# A helical minibinder against bacterial NIF3 1

The binder covered a surface of the bacterial protein NIF3 1 formed by two helices and the loops beside them. This surface offered a small hydrophobic patch bordered by many acidic side chains. The binder was a 64-residue miniprotein with two helices.

Target sequence: MYKLNFFVPLEDKESVKEALFSIGVGRYEKYESCSFETLGAGQFKPIKDANPYIGKVNKLEKVQEYKVEMICSDELIKEAIKVLKESHPYEEVAYEVFKMEEF

Starting binder: GLPPERQRELEEAFRKLLEFKKAFWRFYKVLRERGASPEDLDRLMKAHKRIAKYLRRKIREAFQ

Here is the predicted structure of the unmutated complex.
């Protein structure tokens, strides 16, 4: 079992969630479409040779975004990463994958 | 910014685009459940991403 976390603009959150839920991400026992999300303030400064979706090279940018967290089965994680990338508005998607220990 | 009526039209156009993307992923689910190959599903995802990007750009251009 994996934990998949990703960062997404406010206006794109629901379509990316729909994409992942449609393949079975966020299923746990008798529940589906499970996720947790936190509205936060992201920041970044694009550097030389960046082609930023938002902001300008060498300018610190602060943006509202959601961190979305879902559980994902071992069987789905590779497809889930593809679906995330193809449903996300950015060319470079910020995401994290953690292996969950079972006790 | 845009006049209020044009702003409402722009927002409606993006709402329609969101509906289009949601419908695509529900269709993707159906094909996947019916045994579509990983290669075909990958082509479909990439085609969808290209179309969605194109539509977003055209909506923005129409309301300049």

All structures and changes in binding described here were computed, and none was checked by experiment.

In the starting model, the binder's first helix laid Trp25 against target Glu18, Ala19, Val83 and Ser87, while its Lys21, Arg26 and Arg32 formed salt bridges with target Asp12, Glu18 and Glu79, respectively. The second helix brought Met45 and Lys49 to the region around target Glu86. Each variant was made from the running best and compared with it, and every mutation was in the binder.

## Variant 1: R26Y and R32H

The R26Y and R32H variant was predicted to bind much more weakly. Both arginines lay on the binder's first helix, Arg26 pairing with target Glu18 and Arg32 with target Glu79 beside Ile23. The variant could not be placed reliably on the target. Tyrosine is neutral and histidine usually so, which makes lost charge pairing a plausible cause.

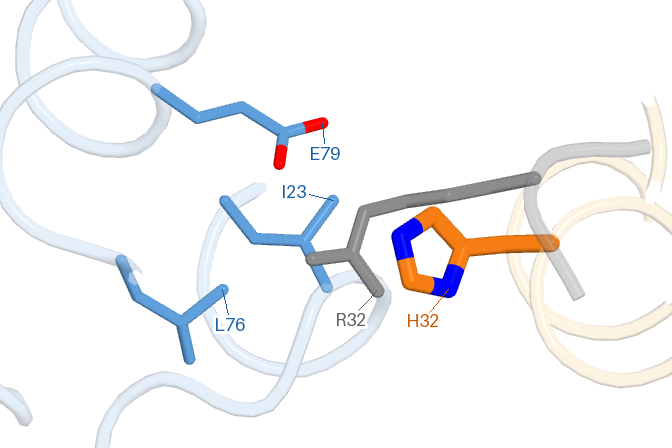
Close-up of R32H near target Ile23, Leu76 and Glu79, with the old side chain in gray, the new one in orange and target residues in blue. The close-ups each come from a single predicted structure, whose polar contacts are dashed; some don't hold up in repeat predictions, and the text doesn't count them.

## Variant 2: R26Q and K29R

With R26Q and K29R, predicted binding was far weaker. Binder Lys29 had rested against target Ser22, close to the similarly charged target Arg27. Arginine kept that positive charge in a bulkier group, while glutamine at 26 could not form a salt bridge with target Glu18. The binding geometry was uncertain, and either mutation could have been responsible.

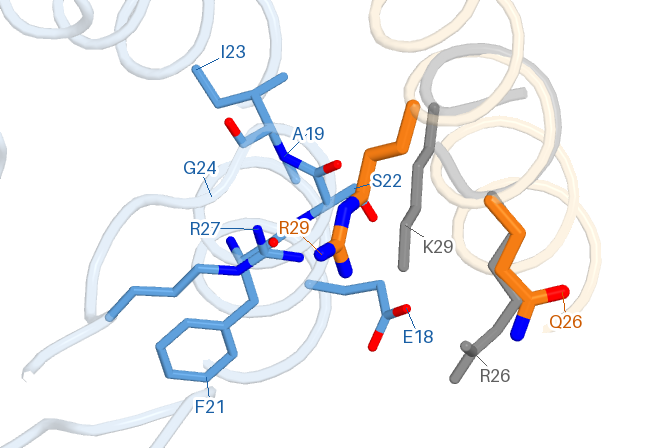
K29R and R26Q laid onto the earlier design's pose, near target Glu18, Ser22 and Arg27.

## Variant 3: L18Y and K53R

L18Y with K53R proved far inferior by the score. On the binder's first helix, Leu18 had contacted target Ser15, and on the second, Lys53 had paired with target Glu91. No dependable model of the complex emerged. Since arginine preserved the charge, crowding by the large tyrosine ring was a tempting explanation, although an untested one.

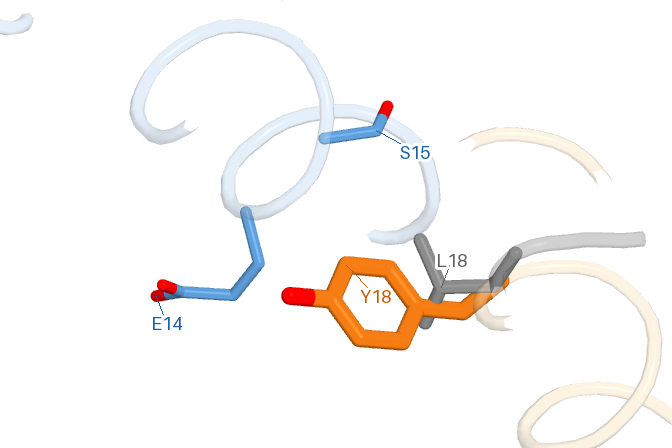
L18Y beside target Glu14 and Ser15.

## Variant 4: R32F and K49N

Combining R32F and K49N was computed to be highly unfavorable. Phenylalanine might have suited target Ile23, but could not replace the salt bridge to target Glu79. Binder Lys49 had lain along target Glu86 and hydrogen-bonded to the backbone of target Lys85, a reach that the shorter asparagine probably lacked. The new contacts could not be established.

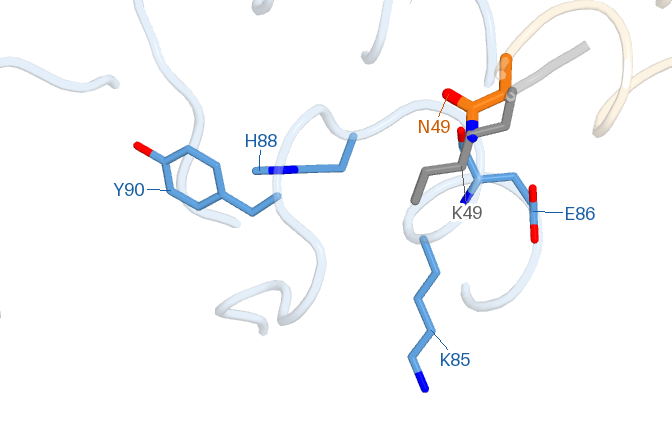
K49N near target Lys85, Glu86, His88 and Tyr90.

## Variant 5: K22L and K46Y

The pair K22L and K46Y was predicted to be strongly deleterious. Binder Lys22 had leaned on target Glu18, whereas Lys46, on the second helix, only grazed target Glu86. Both mutations removed positive charge near an acidic surface. The variant had no well-defined position on the target, and the modest original contacts did not explain so large a decline.

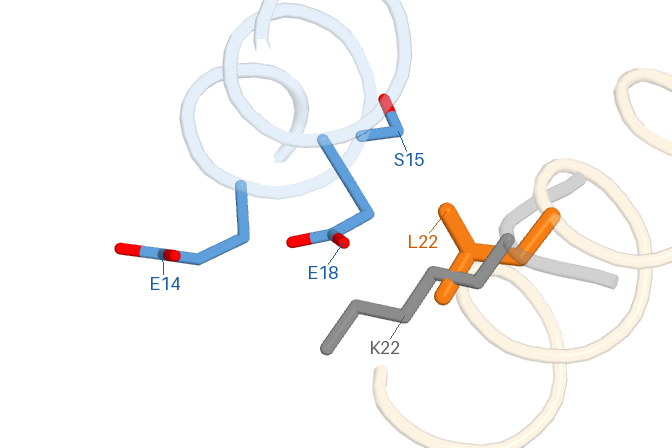
K22L near target Glu14, Ser15 and Glu18.

## Variant 6: W25Y and L41K

Predicted binding became much weaker with W25Y and L41K. Binder Trp25 had bridged both target helices, touching Ala19 on one and Val83 on the other, and had hydrogen-bonded to target Ser22 through a backbone group. Binder Leu41 had no lasting target contact. The modelled complex was unreliable, but the smaller tyrosine may have underfilled the patch, or lysine may have disturbed the binder's own packing.

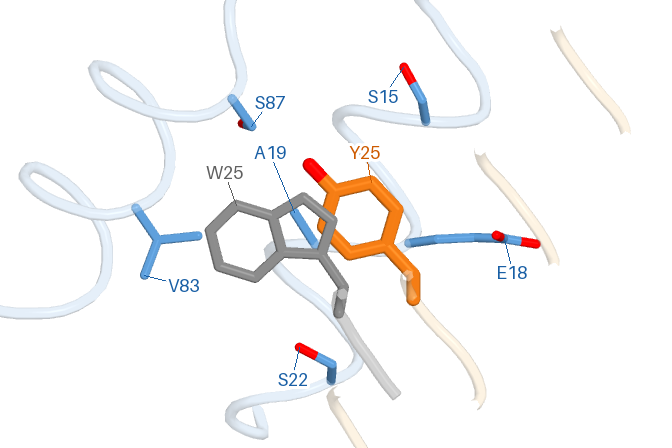
W25Y among target Glu18, Ala19, Ser22, Val83 and Ser87.

## Variant 7: D42E and M45Q

D42E together with M45Q was inferior by the score. On the binder's second helix, Asp42 had only brushed target Lys82, while Met45 lay across target Lys82, Val83 and Glu86. Glutamine has a similar length to methionine but is more polar, so it may have covered the valine less well without gaining a charge pair. The variant's placement was too uncertain to confirm this.

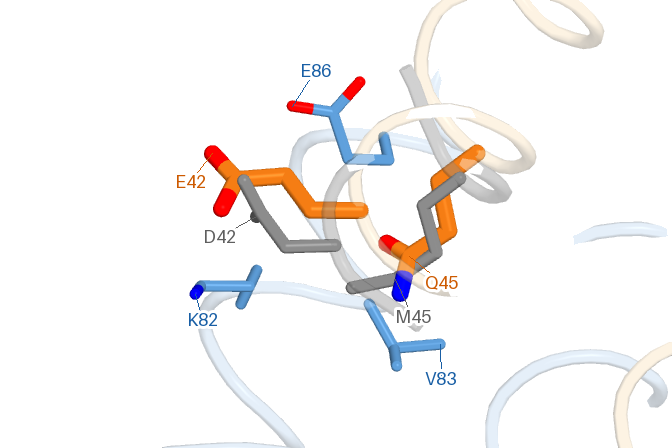
M45Q and D42E near target Lys82, Val83 and Glu86.

## Variant 8: R26K and Y28G

A variant carrying R26K and Y28G was predicted to bind far more weakly. Lysine retained the charge that had faced target Glu18, though with less reach. Glycine removed the ring of binder Tyr28, which had touched target Ile23 and hydrogen-bonded to target Glu79. No clear binding mode was found. Glycine also favors helices poorly, so the first helix itself may have suffered.

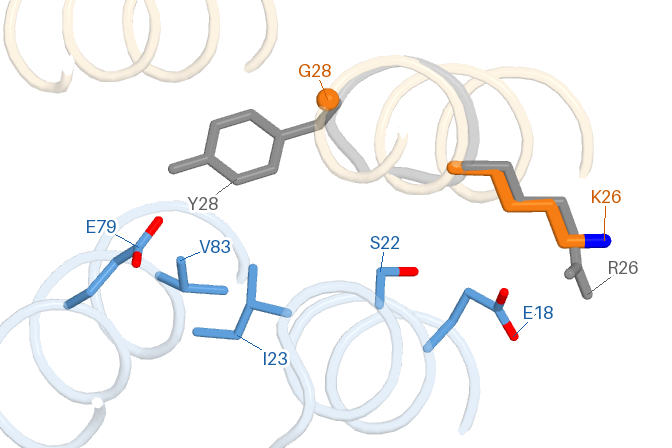
Y28G and R26K laid onto the earlier design's pose, near target Glu18, Ile23 and Glu79.

## Variant 9: K29N and R32P

K29N and R32P were computed to be very unfavorable together. Asparagine shortened the side chain that had met target Ser22, and proline removed the one that had reached target Ile23 and Glu79. Proline also lacks a backbone amide hydrogen and could have distorted the binder's first helix. The resulting complex was poorly defined.

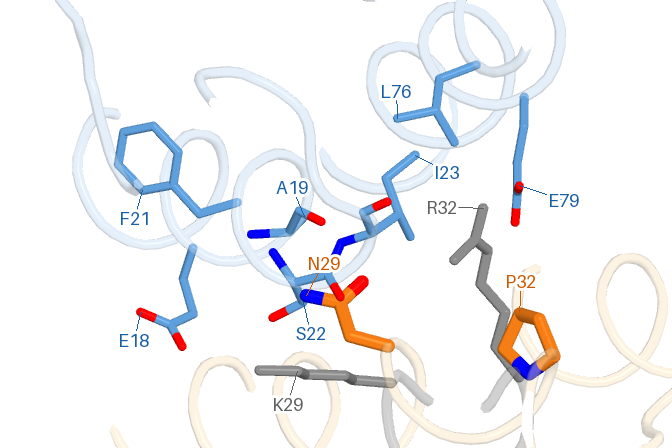
R32P and K29N laid onto the earlier design's pose, near target Ser22, Ile23 and Glu79.

## Variant 10: F14R and M45R

The F14R and M45R variant was predicted to bind more tightly and became the running best. Binder Phe14, on the first helix, had made no steady target contact, but arginine there formed a salt bridge with target Glu11. Binder Arg45 kept methionine's contacts with target Lys82, Val83 and Glu86 and added a salt bridge to Glu86, despite the nearby positive charge of Lys82. Binder Arg56 also came to rest against target Tyr53.

Arginine probably suited position 45 because its aliphatic stem could pack while its tip paired with the acid. The separate contributions of the mutations remained unknown, and both were carried forward.

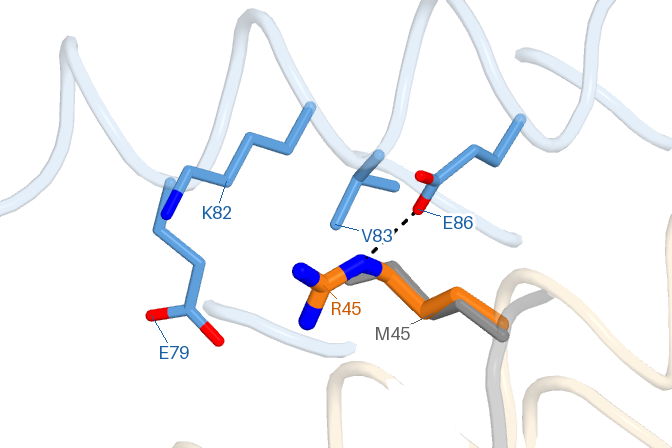
M45R near target Glu79, Lys82, Val83 and Glu86.

## Variant 11: K46L and R60I

K46L with R60I was predicted to be markedly deleterious. On the binder's second helix, Leu46 grazed target Glu86 as lysine had, and Ile60 lost arginine's faint contact with target Tyr53. Binder Arg32 gained a hydrogen bond to the target Ile23 backbone. However, binder Arg45 lost contact with target Lys82, and binder Lys49 lost hydrogen bonds that the running best made to the backbone of target His88 and Tyr90. Removing these peripheral charges may have shifted the helix or reduced attraction to the acidic surface.

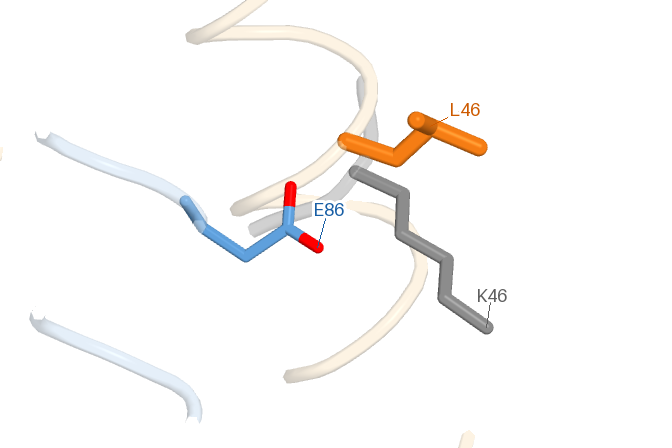
K46L beside target Glu86.

## Variant 12: R32Q and K53F

For R32Q and K53F, predicted binding was much weaker than for the running best. The original binder residues had formed salt bridges with target Glu79 and Glu91, respectively, and neither replacement was charged. The model did not settle on a trustworthy arrangement. Glutamine joined histidine, phenylalanine and proline in faring poorly at position 32, suggesting a need for arginine, although each came with another mutation.

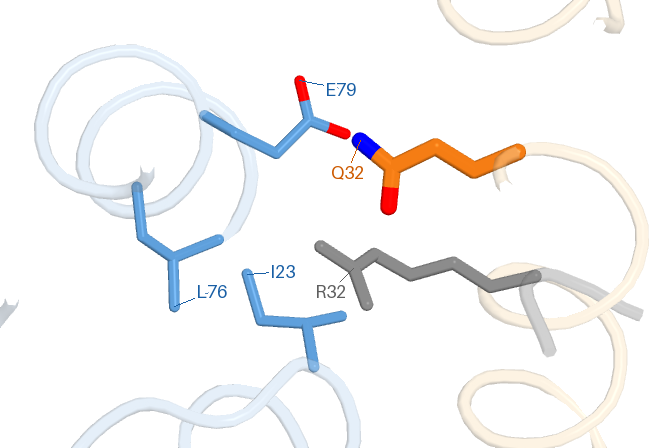
R32Q near target Ile23, Leu76 and Glu79.

## Variant 13: K49S and K53Y

The combination of K49S and K53Y was greatly inferior by the score. Binder Lys49 had reached the backbone of target Lys85, His88 and Tyr90, while binder Lys53 paired with target Glu91. Serine was probably too short to engage those carbonyls, and tyrosine offered the acid no countercharge. The variant's own contacts could not be resolved.

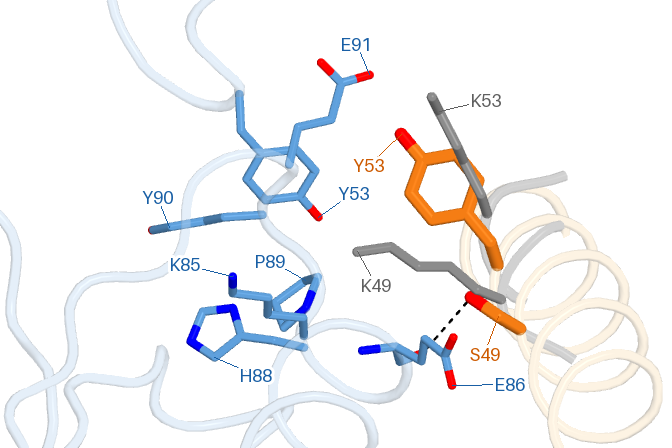
K49S and K53Y near target Lys85, Glu86, His88, Tyr90 and Glu91.

## Variant 14: K46Y and R60Y

Introducing K46Y and R60Y was computed to be strongly unfavorable. Binder Tyr46 made only glancing contact with target Glu86, and Tyr60 found no steady partner. Binder Arg45 lost its salt bridge to Glu86, and binder Lys49 its hydrogen bond to the target His88 backbone. Binder Arg56 gained contact with target Glu11, while binder Lys29 approached the like charge of target Arg27. As in variant 11, the peripheral basic residues seemed to matter indirectly.

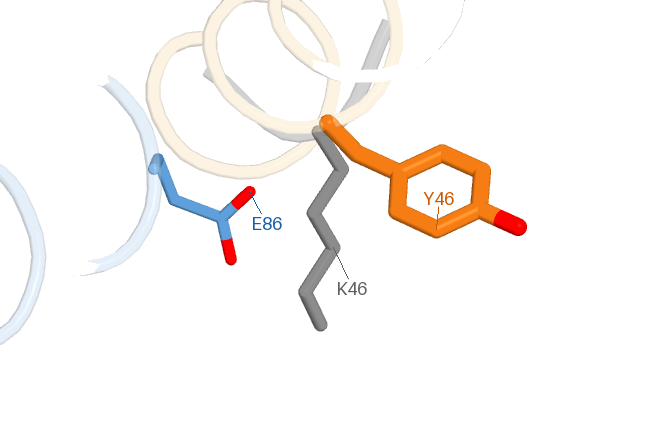
K46Y beside target Glu86.

## Variant 15: Y28K and R45D

With Y28K and R45D, the binder was predicted to bind much more weakly. Lysine replaced the ring that had met target Ile23 and Glu79. Aspartate replaced the arginine paired with target Glu86, and would be expected to repel that acid and fall short of target Val83. This remained an inference, since the variant had no reliable placement.

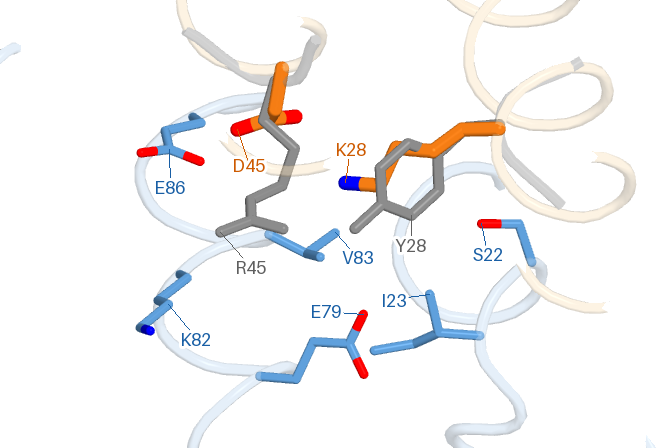
R45D and Y28K laid onto the earlier design's pose, near target Ile23, Glu79, Val83 and Glu86.

## Variant 16: R45Y and K46N

R45Y and K46N were jointly predicted to be highly deleterious. Binder Arg45 had paired with target Glu86, and Lys46 had sat at its edge, so the mutations stripped positive charge from around that acid. The rigid tyrosine may also have fitted poorly between target Lys82 and Val83. How the variant would sit was unclear.

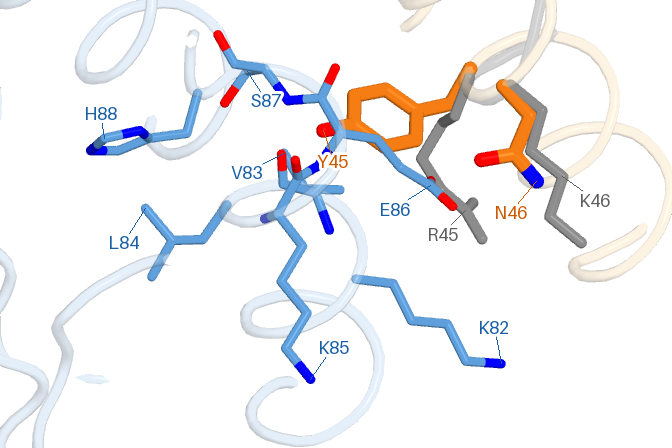
R45Y and K46N laid onto the earlier design's pose, near target Lys82, Val83 and Glu86.

## Variant 17: D42K and R45L

Predicted binding was far weaker for D42K with R45L. Binder Asp42 had no persistent target contact in the running best. Leucine at 45 offered a hydrophobic surface to target Val83 but no salt bridge to target Glu86, and lysine a helical turn away apparently did not compensate. No credible complex was obtained, so repulsion between the new lysine and target Lys82 also remained possible.

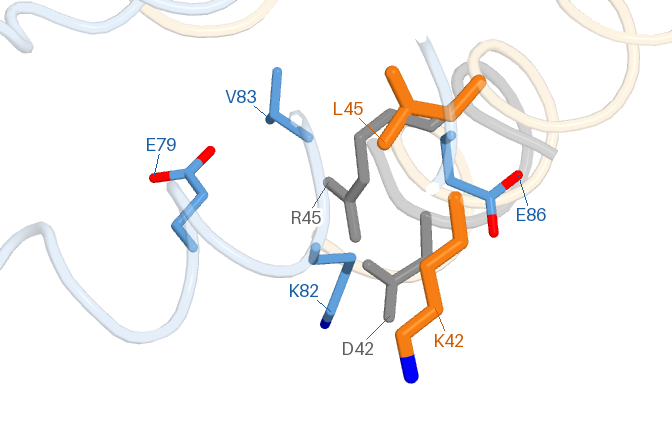
R45L and D42K near target Glu79, Lys82, Val83 and Glu86.

## Variant 18: L18S and K22V

The L18S and K22V variant was predicted to bind much more tightly and became the running best, with both mutations carried forward. Binder Leu18 had contacted target Ser15, whereas the smaller serine only skimmed target Glu11 and Glu14. Binder Val22 kept lysine's contacts with target Glu14 and Glu18 and also reached Ser15. Farther along the helix, binder Lys29 gained a salt bridge with target Glu32. Binder Tyr28 lost its contacts with target Ile23 and Glu79, and binder Arg32 no longer packed against Glu79.

Smaller side chains may have let the first helix settle differently, which would fit the poor results with Tyr18 and Leu22. Neither mutation was tested alone, and the contacts only partly explained the size of the gain.

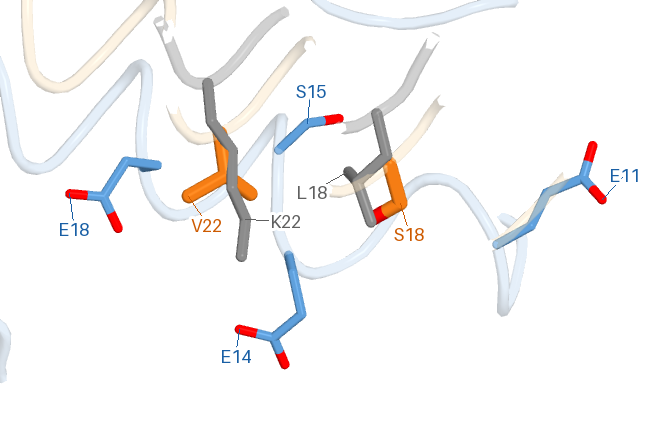
K22V and L18S near target Glu11, Glu14, Ser15 and Glu18.

## Variant 19: P4A and D42E

P4A with D42E was predicted to be about neutral, and the running best was retained. Position 4, near the binder's amino terminus, had no steady target contact as either proline or alanine. Binder Asp42 now lay near the like charge of target Glu86, and glutamate lost that proximity without finding a partner. This tolerance of D42E pointed to M45Q as the likelier liability in variant 7, though the background differed.

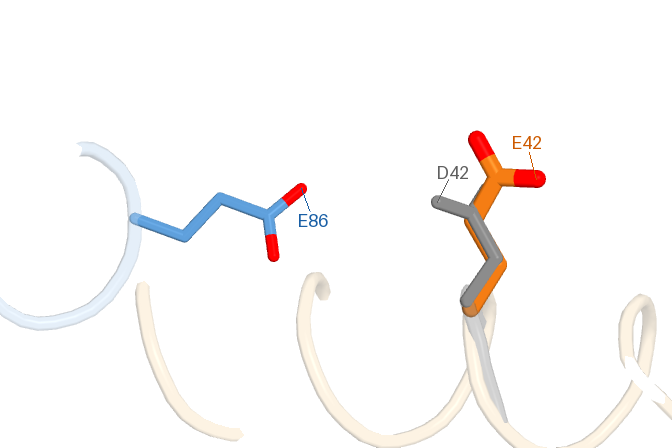
D42E near target Glu86.

## The resulting design

Variant 18 was the best overall, carrying F14R, L18S, K22V and M45R. Its predicted binding was far stronger than that of the starting design, and its interface was modelled with confidence.

Final binder: GLPPERQRELEEARRKLSEFKVAFWRFYKVLRERGASPEDLDRLRKAHKRIAKYLRRKIREAFQ

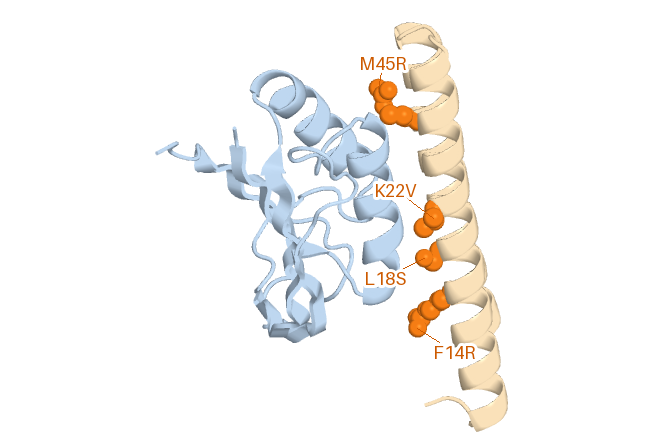
The whole final complex, with the target in pale blue, the binder in pale orange and the side chains that differ from the start as orange spheres.

## What the target wants from a binder

The predictions favored a large aromatic anchor surrounded by long basic side chains. In the final model, binder Trp25 covered target Ala19 and Val83. Binder Arg14, Arg26, Lys29, Arg32 and Arg45 paired with target Glu11, Glu18, Glu32, Glu79 and Glu86, respectively, while binder Lys21 and Arg56 shared target Asp12. Binder Lys49 lay along target Glu86. Facing target Glu14 and Ser15, compact residues were favored, namely serine at binder position 18 and valine at 22.

The predictions argued against replacing Trp25, Arg26 or Arg32, against an acidic or uncharged substitute for Arg45, and against bulk at 18 and 22. Proline or glycine in the contacting stretch of the first helix also fared badly. So did variants that neutralized binder Lys46, Lys49, Lys53 or Arg60, even where direct contact was faint. Because all mutations came in pairs, these preferences were better supported as a pattern than at any single position.